# Shaping an antibody interface against a Synechococcus DUF3764 protein

The target was a DUF3764 domain-containing protein from unclassified Synechococcus: MLTHIVTFDLAVPYSQWLEGFDAHAAKRTEFGITTVFRGKAADADDKVCVILQAEPGVLERFMEASAEAMKDAGHKPETTQVKVYTA

The starting antibody Fv, numbered sequentially along each chain, was: VH: DVQLQESGPSLVKPSQTLSLTCSVTGDSVTSGAWSWIRKFPGNRLEYMGYVADKGDNYYNPSLKSRISITRDTSKNQYYLDLNSVTTEDTATYYCANIAFQYWGQGTLVTVSA VL: DIVLTQSPATLSVTPGNSVSLSCRASQSVLIYLHWYQQKSHESPRLLIKAASTRESGIPSRFSGSGSGTDFTLSINSVETEDFGMYFCQQVYKPTVTFGGGTKLEIK

Co-folded model of the target and the binder:
Amino acid sequence: MLTHIVTFDLAVPYSQWLEGFDAHAAKRTEFGITTVFRGKAADADDKVCVILQAEPGVLERFMEASAEAMKDAGHKPETTQVKVYTA
Amino acid sequence: DVQLQESGPSLVKPSQTLSLTCSVTGDSVTSGAWSWIRKFPGNRLEYMGYVADKGDNYYNPSLKSRISITRDTSKNQYYLDLNSVTTEDTATYYCANIAFQYWGQGTLVTVSA
Amino acid sequence: DIVLTQSPATLSVTPGNSVSLSCRASQSVLIYLHWYQQKSHESPRLLIKAASTRESGIPSRFSGSGSGTDFTLSINSVETEDFGMYFCQQVYKPTVTFGGGTKLEIK
């Protein structure tokens, strides 16, 4: 199990993105992805942090399968940064 | 404990469709994404793809015109269909979950006239 | 596709000695590399995930290291049960790929 800290910028309001993110909870669970945290920067409405746990490679496959949905939800894909941690 | 078991024919003729079943126990097929892998004579392993919810399938580009991976939630099973097989499709076929934590025993399929 | 090259193809060892197996990727896979053992007529057994994390139930004599393109599986004090095939696997790209294997055999 790896912990992924994922940050990215939005082209839409955070609340709009958040509705889309929460609506995909079943798909994340199917891939074996656990959401530990989702939120925005304290001083910006368009900077998101999510903390996700998954087995190695699973998040990458989920992101490939969900690429159009993330773009449609207002995710700016070129701004995505991922840092990976183990316990 | 999650367990996976392959089943299906051991012999298939060229040009036919190879059809295999993976039975899942200890977890629901709807609680995961599920893969097929094959091992050719000579120890070469090839990832074939996975099935998840509708529209979330992935197929190896080398196979995408011939492969279909589907699931049946009522039977807790998922399936491999490989069309238009040739002798080059002779291999041991494995089912596994998307994270590769659980593997079936494998089933040898020979494609021969 | 990312090509994984394993070396050596065959490694002969006397039980009690230590060995290292190499896996090299044609492009970076970060830490997304797994190691498997496969004995004759068995399914692959996951040993090491994400380059260095030992799977539950795997003996501590197995360890993995590396990142990017160069990875090593080390077996300290090889036991007779360790003989068989060893494969690396990258899970970084959606088209998952495997190495050609290293056969570990008794000297």
């Amino acid at each position: 199990m790896l912990t992924h800290i994922v940050t990215f910028d939005l082209a839409v309001p955070y609340s709009q993105w958040l509705e889309g993110f929460d609506a995909h909870a079943a798909k994340r669970t199917e891939f074996g992805i656990t959401t530990v945290f989702r939120g925005k920067a304290a001083d910006a409405d368009d900077k998101v942090c999510v903390i996700l746990q998954a087995e190695p490679g699973v998040l990458e496959r989920f992101m490939e399968a969900s690429a159009e949905a993330m773009k449609d939800a207002g995710h700016k894909p070129e701004t995505t940064q991922v840092k990976v941690y183990t316990a | 404990d999650v367990q996976l078991q392959e089943s299906g024919p051991s012999l298939v003729k060229p040009s036919q469709t190879l059809s295999l079943t993976c039975s899942v126990t200890g977890d629901s097929v709807t609680s995961g994404a599920w893969s097929w892998i094959r091992k050719f004579p000579g120890n070469r392993l090839e990832y074939m793809g996975y099935v998840a919810d509708k529209g979330d399938n992935y197929y190896n580009p080398s196979l995408k015109s011939r492969i279909s991976i589907t699931r049946d939630t009522s039977k807790n099973q998922y399936y491999l269909d490989l069309n238009s097989v040739t002798t080059e499709d002779t291999a041991t076929y494995y089912c596994a979950n998307i994270a590769f934590q659980y593997w079936g025993q494998g089933t040898l399929v020979t494609v021969s006239a | 596709d990312i090509v994984l090259t394993q070396s050596p193809a065959t490694l002969s060892v006397t039980p009690g000695n230590s060995v290292s197996l190499s896996c090299r990727a044609s492009q970076s896979v970060l830490i997304y590399l797994h190691w498997y053992q496969q004995k004759s007529h068995e399914s692959p057994r996951l040993l090491i995930k994400a380059a260095s994390t030992r799977e539950s139930g795997i003996p501590s004599r197995f360890s993995g290291s590396g990142s990017g393109t160069d990875f090593t599986l080390s077996i300290n004090s090889v036991e007779t049960e360790d003989f068989g095939m060893y494969f690396c696997q990258q899970v970084y790209k959606p088209t998952v790929t495997f190495g050609g294997g290293t056969k570990l055999e008794i000297k």

All structures and binding effects described here were computed predictions, not measurements.

## Light CDR3

The first variant made the replacement light P94->E, at a proline that rested against target E64. Predicted affinity fell sharply, and no reliable binding pose emerged. Placing one acid beside another may have been costly, as may losing the proline's rigidity, at least in this sequence background.

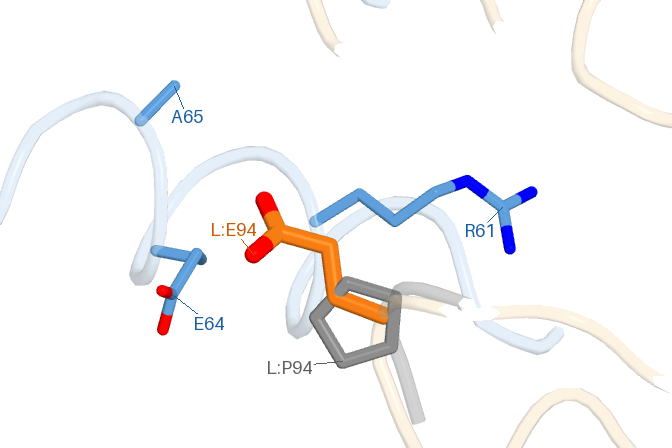
Light P94->E overlaid on the earlier pose, with the old side chain gray, the new one orange, and target R61, E64 and A65 blue. Only one of the repeated predictions is pictured each time, with dashes for its possible hydrogen bonds; some don't hold up in repeat predictions, and the text doesn't count them.

Light V91->D changed a valine that lay against target P56 and G57. This variant was predicted to bind far worse than the start and could not be placed with confidence. Proline and glycine offer little to compensate a carboxylate for leaving water, which probably made aspartate a poor fit.

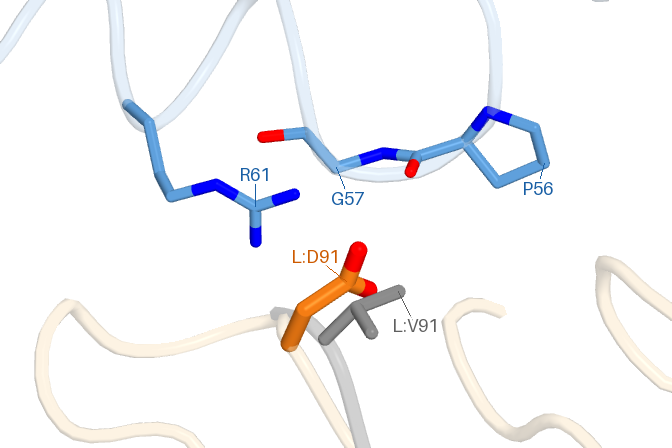
Light V91->D overlaid on the earlier pose, near target P56, G57 and R61.

## Heavy CDR1 and CDR3

Heavy G32->K added a long, positive side chain where glycine had only grazed target E30. Predicted affinity rose, making this the best design so far. The lysine also made only marginal contact with E30, but heavy A33 now met target F31, and light K93 formed a salt bridge with target E64. The benefit may have been indirect, with the loop steadier once its flexible glycine was gone.

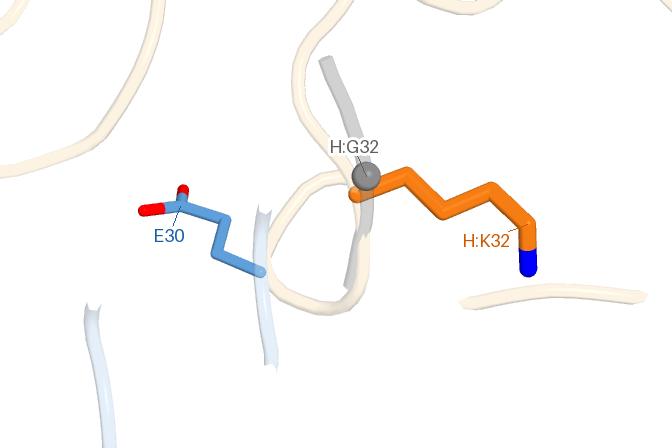
Heavy G32->K beside target E30.

With heavy K32 carried forward, heavy A99->F enlarged an alanine that touched target E55. The variant was predicted to bind much worse, and its pose was uncertain. A phenyl ring was probably too bulky for a space that suited a methyl group.

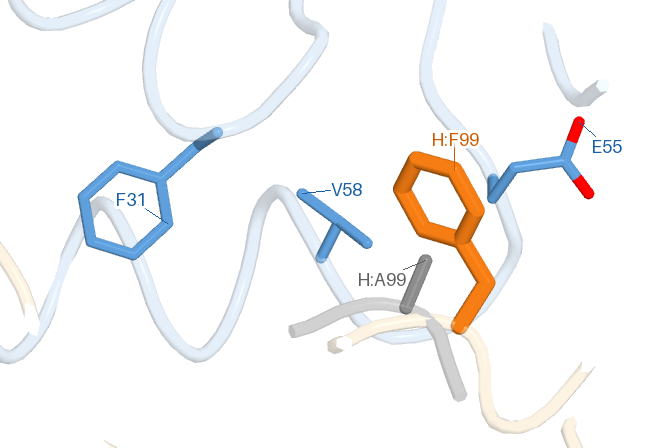
Heavy A99->F with target F31, E55 and V58.

## Light CDR3 and the heavy loops near target E30

Light P94->Y put an aromatic residue in place of the proline against target E64. Predicted affinity fell far below that of the best design so far. The tyrosine reached both R61 and E64 on the target, but contacts shifted elsewhere: light Y32 lost its packing against target G57 and E60, and light A50 left target P56. Accommodating the ring may have disturbed the light chain's fit.

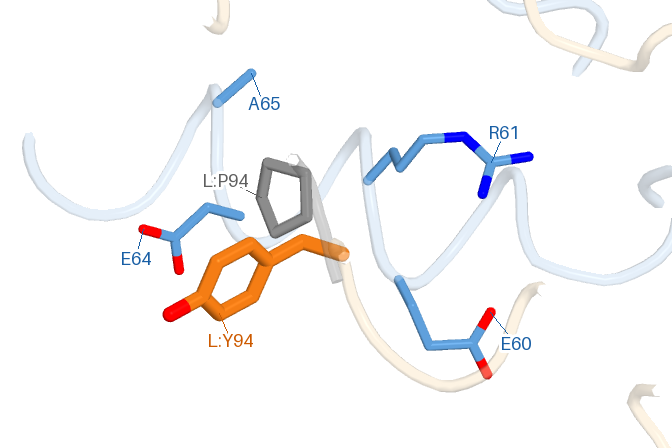
Light P94->Y with target E60, R61, E64 and A65.

The next variant combined heavy D53->K + light V91->Y. The aspartate had a backbone hydrogen bond with target E30, while the valine now only brushed target P56, G57 and R61. The pair was predicted to bind far worse and gave no dependable pose. Crowding by the tyrosine was plausible, but its effect could not be separated from the charge reversal.

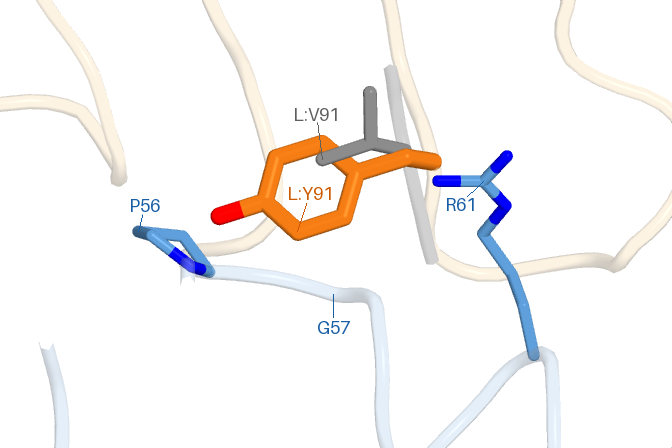
Light V91->Y overlaid on the earlier pose, near target P56, G57 and R61.

Heavy K32->Q exchanged the lysine at the edge of target E30 for a neutral residue. Predicted affinity was essentially unchanged, and lysine was kept. Glutamine touched E30 just as lightly, suggesting that having a side chain here mattered more than having a positive charge.

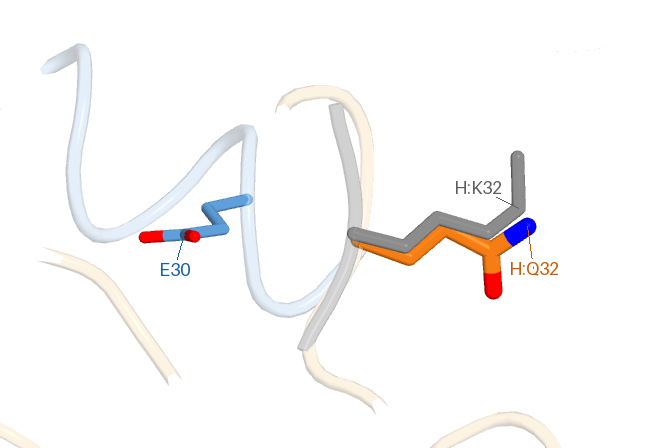
Heavy K32->Q beside target E30.

Light K93->Q made the same exchange at the lysine that formed a salt bridge with target E64. Here predicted affinity fell steeply. The glutamine merely skimmed target R61, and although some packing appeared elsewhere, light Y32 lost its contact with target P56, light Y92 with target E60, and heavy A33 with target F31. The charge pair probably helped seat this version of the loop.

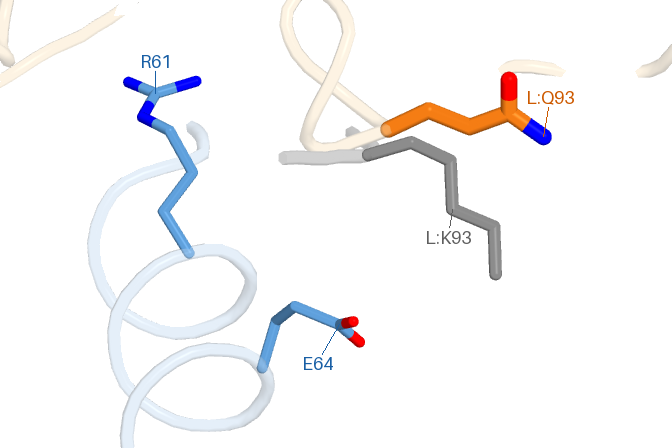
Light K93->Q with target R61 and E64.

## The surfaces around target P56 and F31

Light Y32->P replaced a tyrosine that covered target P56, G57 and E60 and hydrogen-bonded to E60. The variant was predicted to bind much worse, with no well-defined pose. Proline could supply neither the broad ring nor the hydroxyl, and it may also have distorted light CDR1.

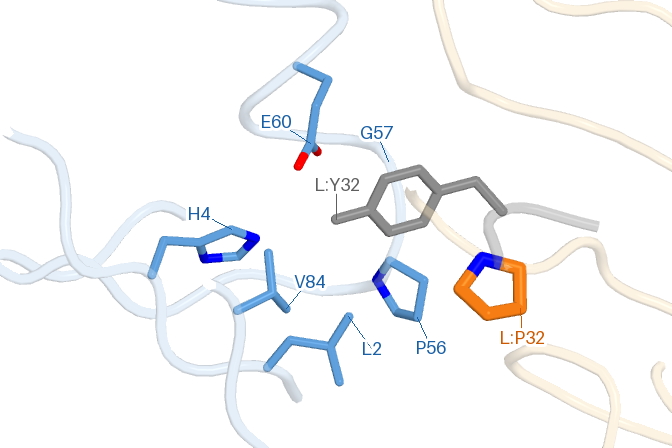
Light Y32->P overlaid on the earlier pose, with target L2, H4, P56, G57, E60 and V84.

Heavy I98->T altered a CDR3 isoleucine that leaned on target F31 and made a backbone hydrogen bond with target R61. Predicted affinity fell a long way, and the complex could not be modelled confidently. Threonine is branched like isoleucine but smaller and more polar, so it likely offered too little hydrophobic surface to F31.

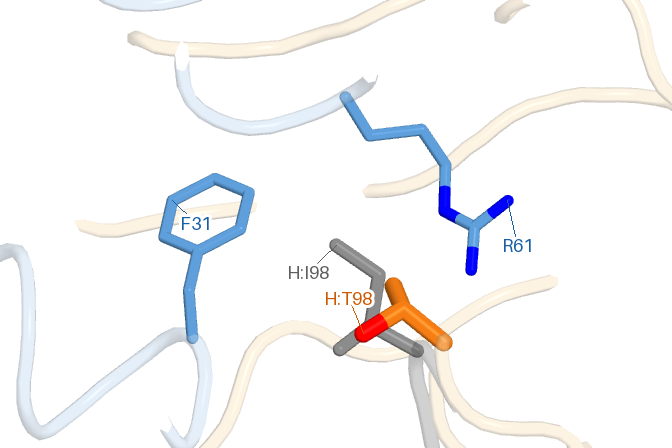
Heavy I98->T with target F31 and R61.

Heavy D53->Y changed the aspartate that had a backbone hydrogen bond with target E30. The variant was predicted to bind about as well as the best design so far and was not adopted. Tyrosine kept the bond and added packing against E30, while other contacts came and went. A bond made through the backbone can survive a change of side chain, which may explain the tolerance.

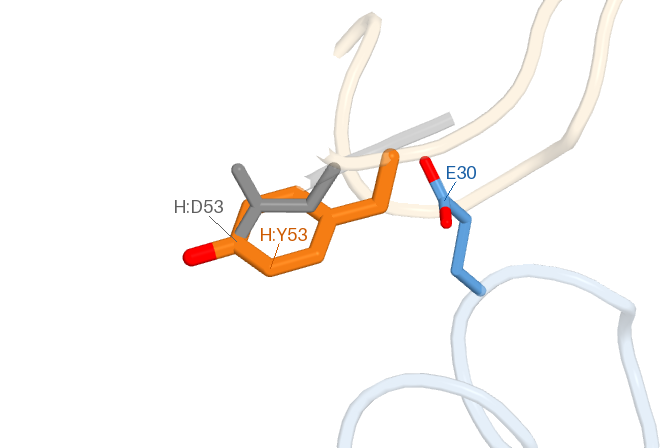
Heavy D53->Y beside target E30.

Heavy D56->S + light V96->P changed an aspartate that lay against target K27 in a salt bridge, along with a valine that contacted target R61. Predicted affinity fell markedly. Serine made only a hydrogen bond to K27, and proline scarcely reached R61. Either weakened contact could have been responsible, since neither replacement was tried alone.

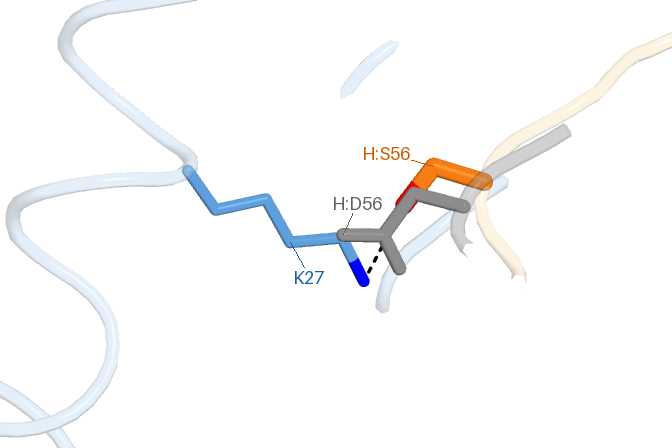
Heavy D56->S beside target K27.

Light A50->L lengthened a CDR2 side chain that sat against target P56. The variant was predicted to bind far worse, and no trustworthy pose was found. Alanine probably allowed a close approach that leucine obstructed.

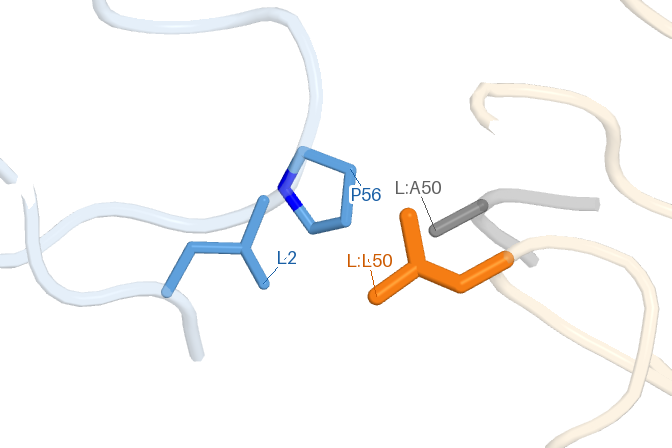
Light A50->L with target L2 and P56.

## The loops facing the target's helices

Heavy K54->S + light P94->E changed a CDR2 lysine with no consistent target contact and the proline against target E64. Predicted affinity rose, and both replacements joined heavy K32 in the best design so far. The serine lightly touched target K27. The glutamate gained a backbone hydrogen bond with target E64 and packed against E64 and A65, despite the neighboring negative charges. Meanwhile, light K93 lost its salt bridge, and heavy D56 its packing against target K27.

The glutamate's new contacts may have offset those losses. Yet light P94->E alone had sharply lowered the predicted affinity of the starting design, so its effect apparently depended on heavy K32, heavy S54 or both. Neither new replacement could be credited separately.

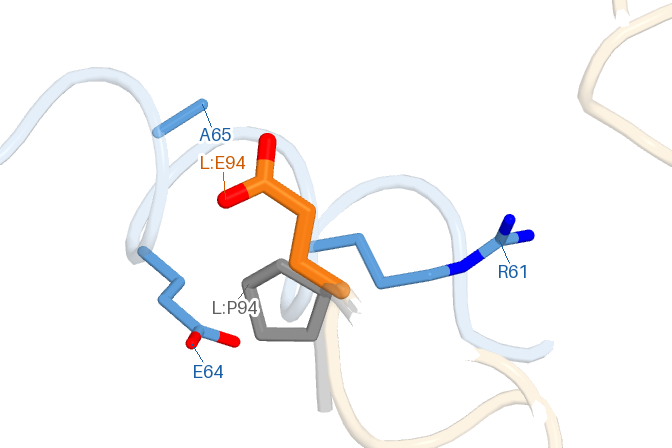
Light P94->E with target R61, E64 and A65.

On that background, heavy K32->G restored glycine in place of the lysine that grazed target E30. The variant was predicted to bind much worse and had no convincing pose. So slight a contact did not explain the loss, though greater loop flexibility might. Both variants pairing light E94 with heavy G32 had now fared poorly, suggesting that heavy S54 alone was not enough to support the glutamate.

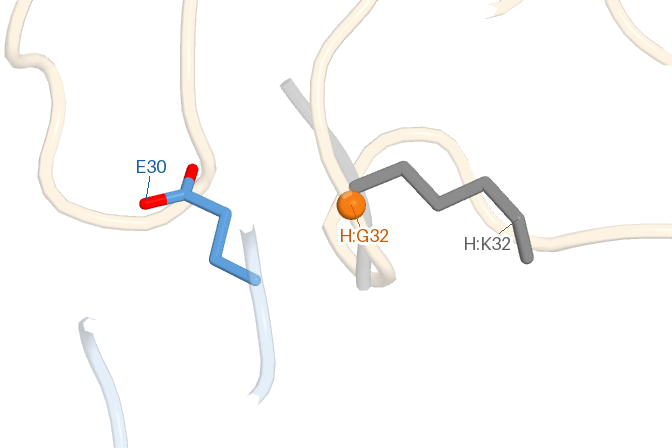
Heavy K32->G overlaid on the earlier pose, beside target E30.

With heavy K32 retained, heavy I98->Y replaced the isoleucine that contacted target F31 and had a backbone hydrogen bond with target R61. Predicted affinity rose, and the replacement was kept. Tyrosine preserved both interactions and added packing against target V58 and R61, although heavy framework residue R71 lost its salt bridge with target E30. Taken with the threonine result, this suggested a site that rewarded a large side chain with ample nonpolar surface.

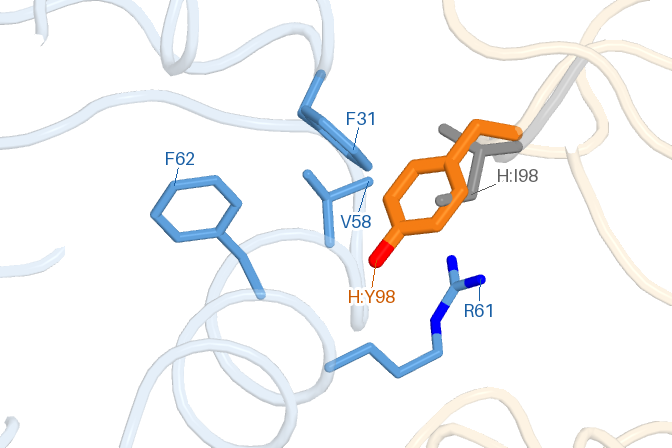
Heavy I98->Y with target F31, V58, R61 and F62.

## The whole interface

The best design overall carried heavy G32->K + heavy K54->S + heavy I98->Y + light P94->E. It was predicted to bind far better than the start, with a confidently modelled interface.

Its sequence was: VH: DVQLQESGPSLVKPSQTLSLTCSVTGDSVTSKAWSWIRKFPGNRLEYMGYVADSGDNYYNPSLKSRISITRDTSKNQYYLDLNSVTTEDTATYYCANYAFQYWGQGTLVTVSA VL: DIVLTQSPATLSVTPGNSVSLSCRASQSVLIYLHWYQQKSHESPRLLIKAASTRESGIPSRFSGSGSGTDFTLSINSVETEDFGMYFCQQVYKETVTFGGGTKLEIK

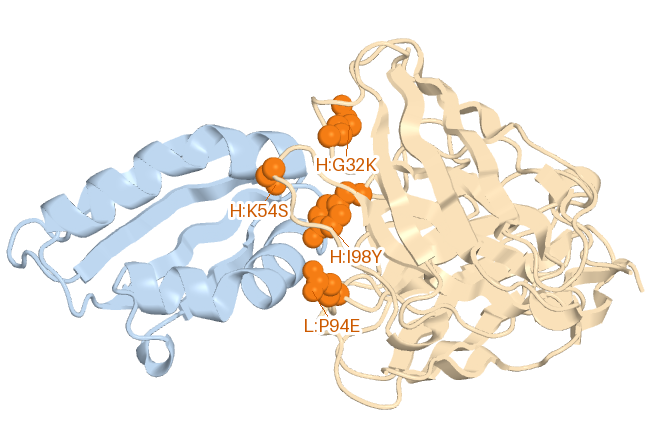
The final complex, with the target pale blue, the binder pale orange, and side chains that differ from the start as orange spheres.

Against this target, the predictions favored tyrosine at heavy 98, spanning target F31, V58 and R61, with heavy A33, Y50 and A52 also gathered around F31. They favored keeping light Y32 across target P56, G57 and E60. Nearby, they preferred compact nonpolar residues: alanine at heavy 99 and light 50, and valine at light 91.

Among polar contacts, the favored design paired heavy D56 with target K27 and light K49 with target E55, though neither pairing was tested in isolation. Backbone hydrogen bonds linked heavy A33, D53 and S54 to target E30. Heavy 32 accepted lysine or glutamine, light 93 preferred lysine when tested beside light P94, and light E94 was favored only together with heavy K32 and S54.

The predictions argued against glycine at heavy 32, a small polar residue at heavy 98, bulk at heavy 99 or light 50, proline at light 32, an acid at light 91 and tyrosine at light 94.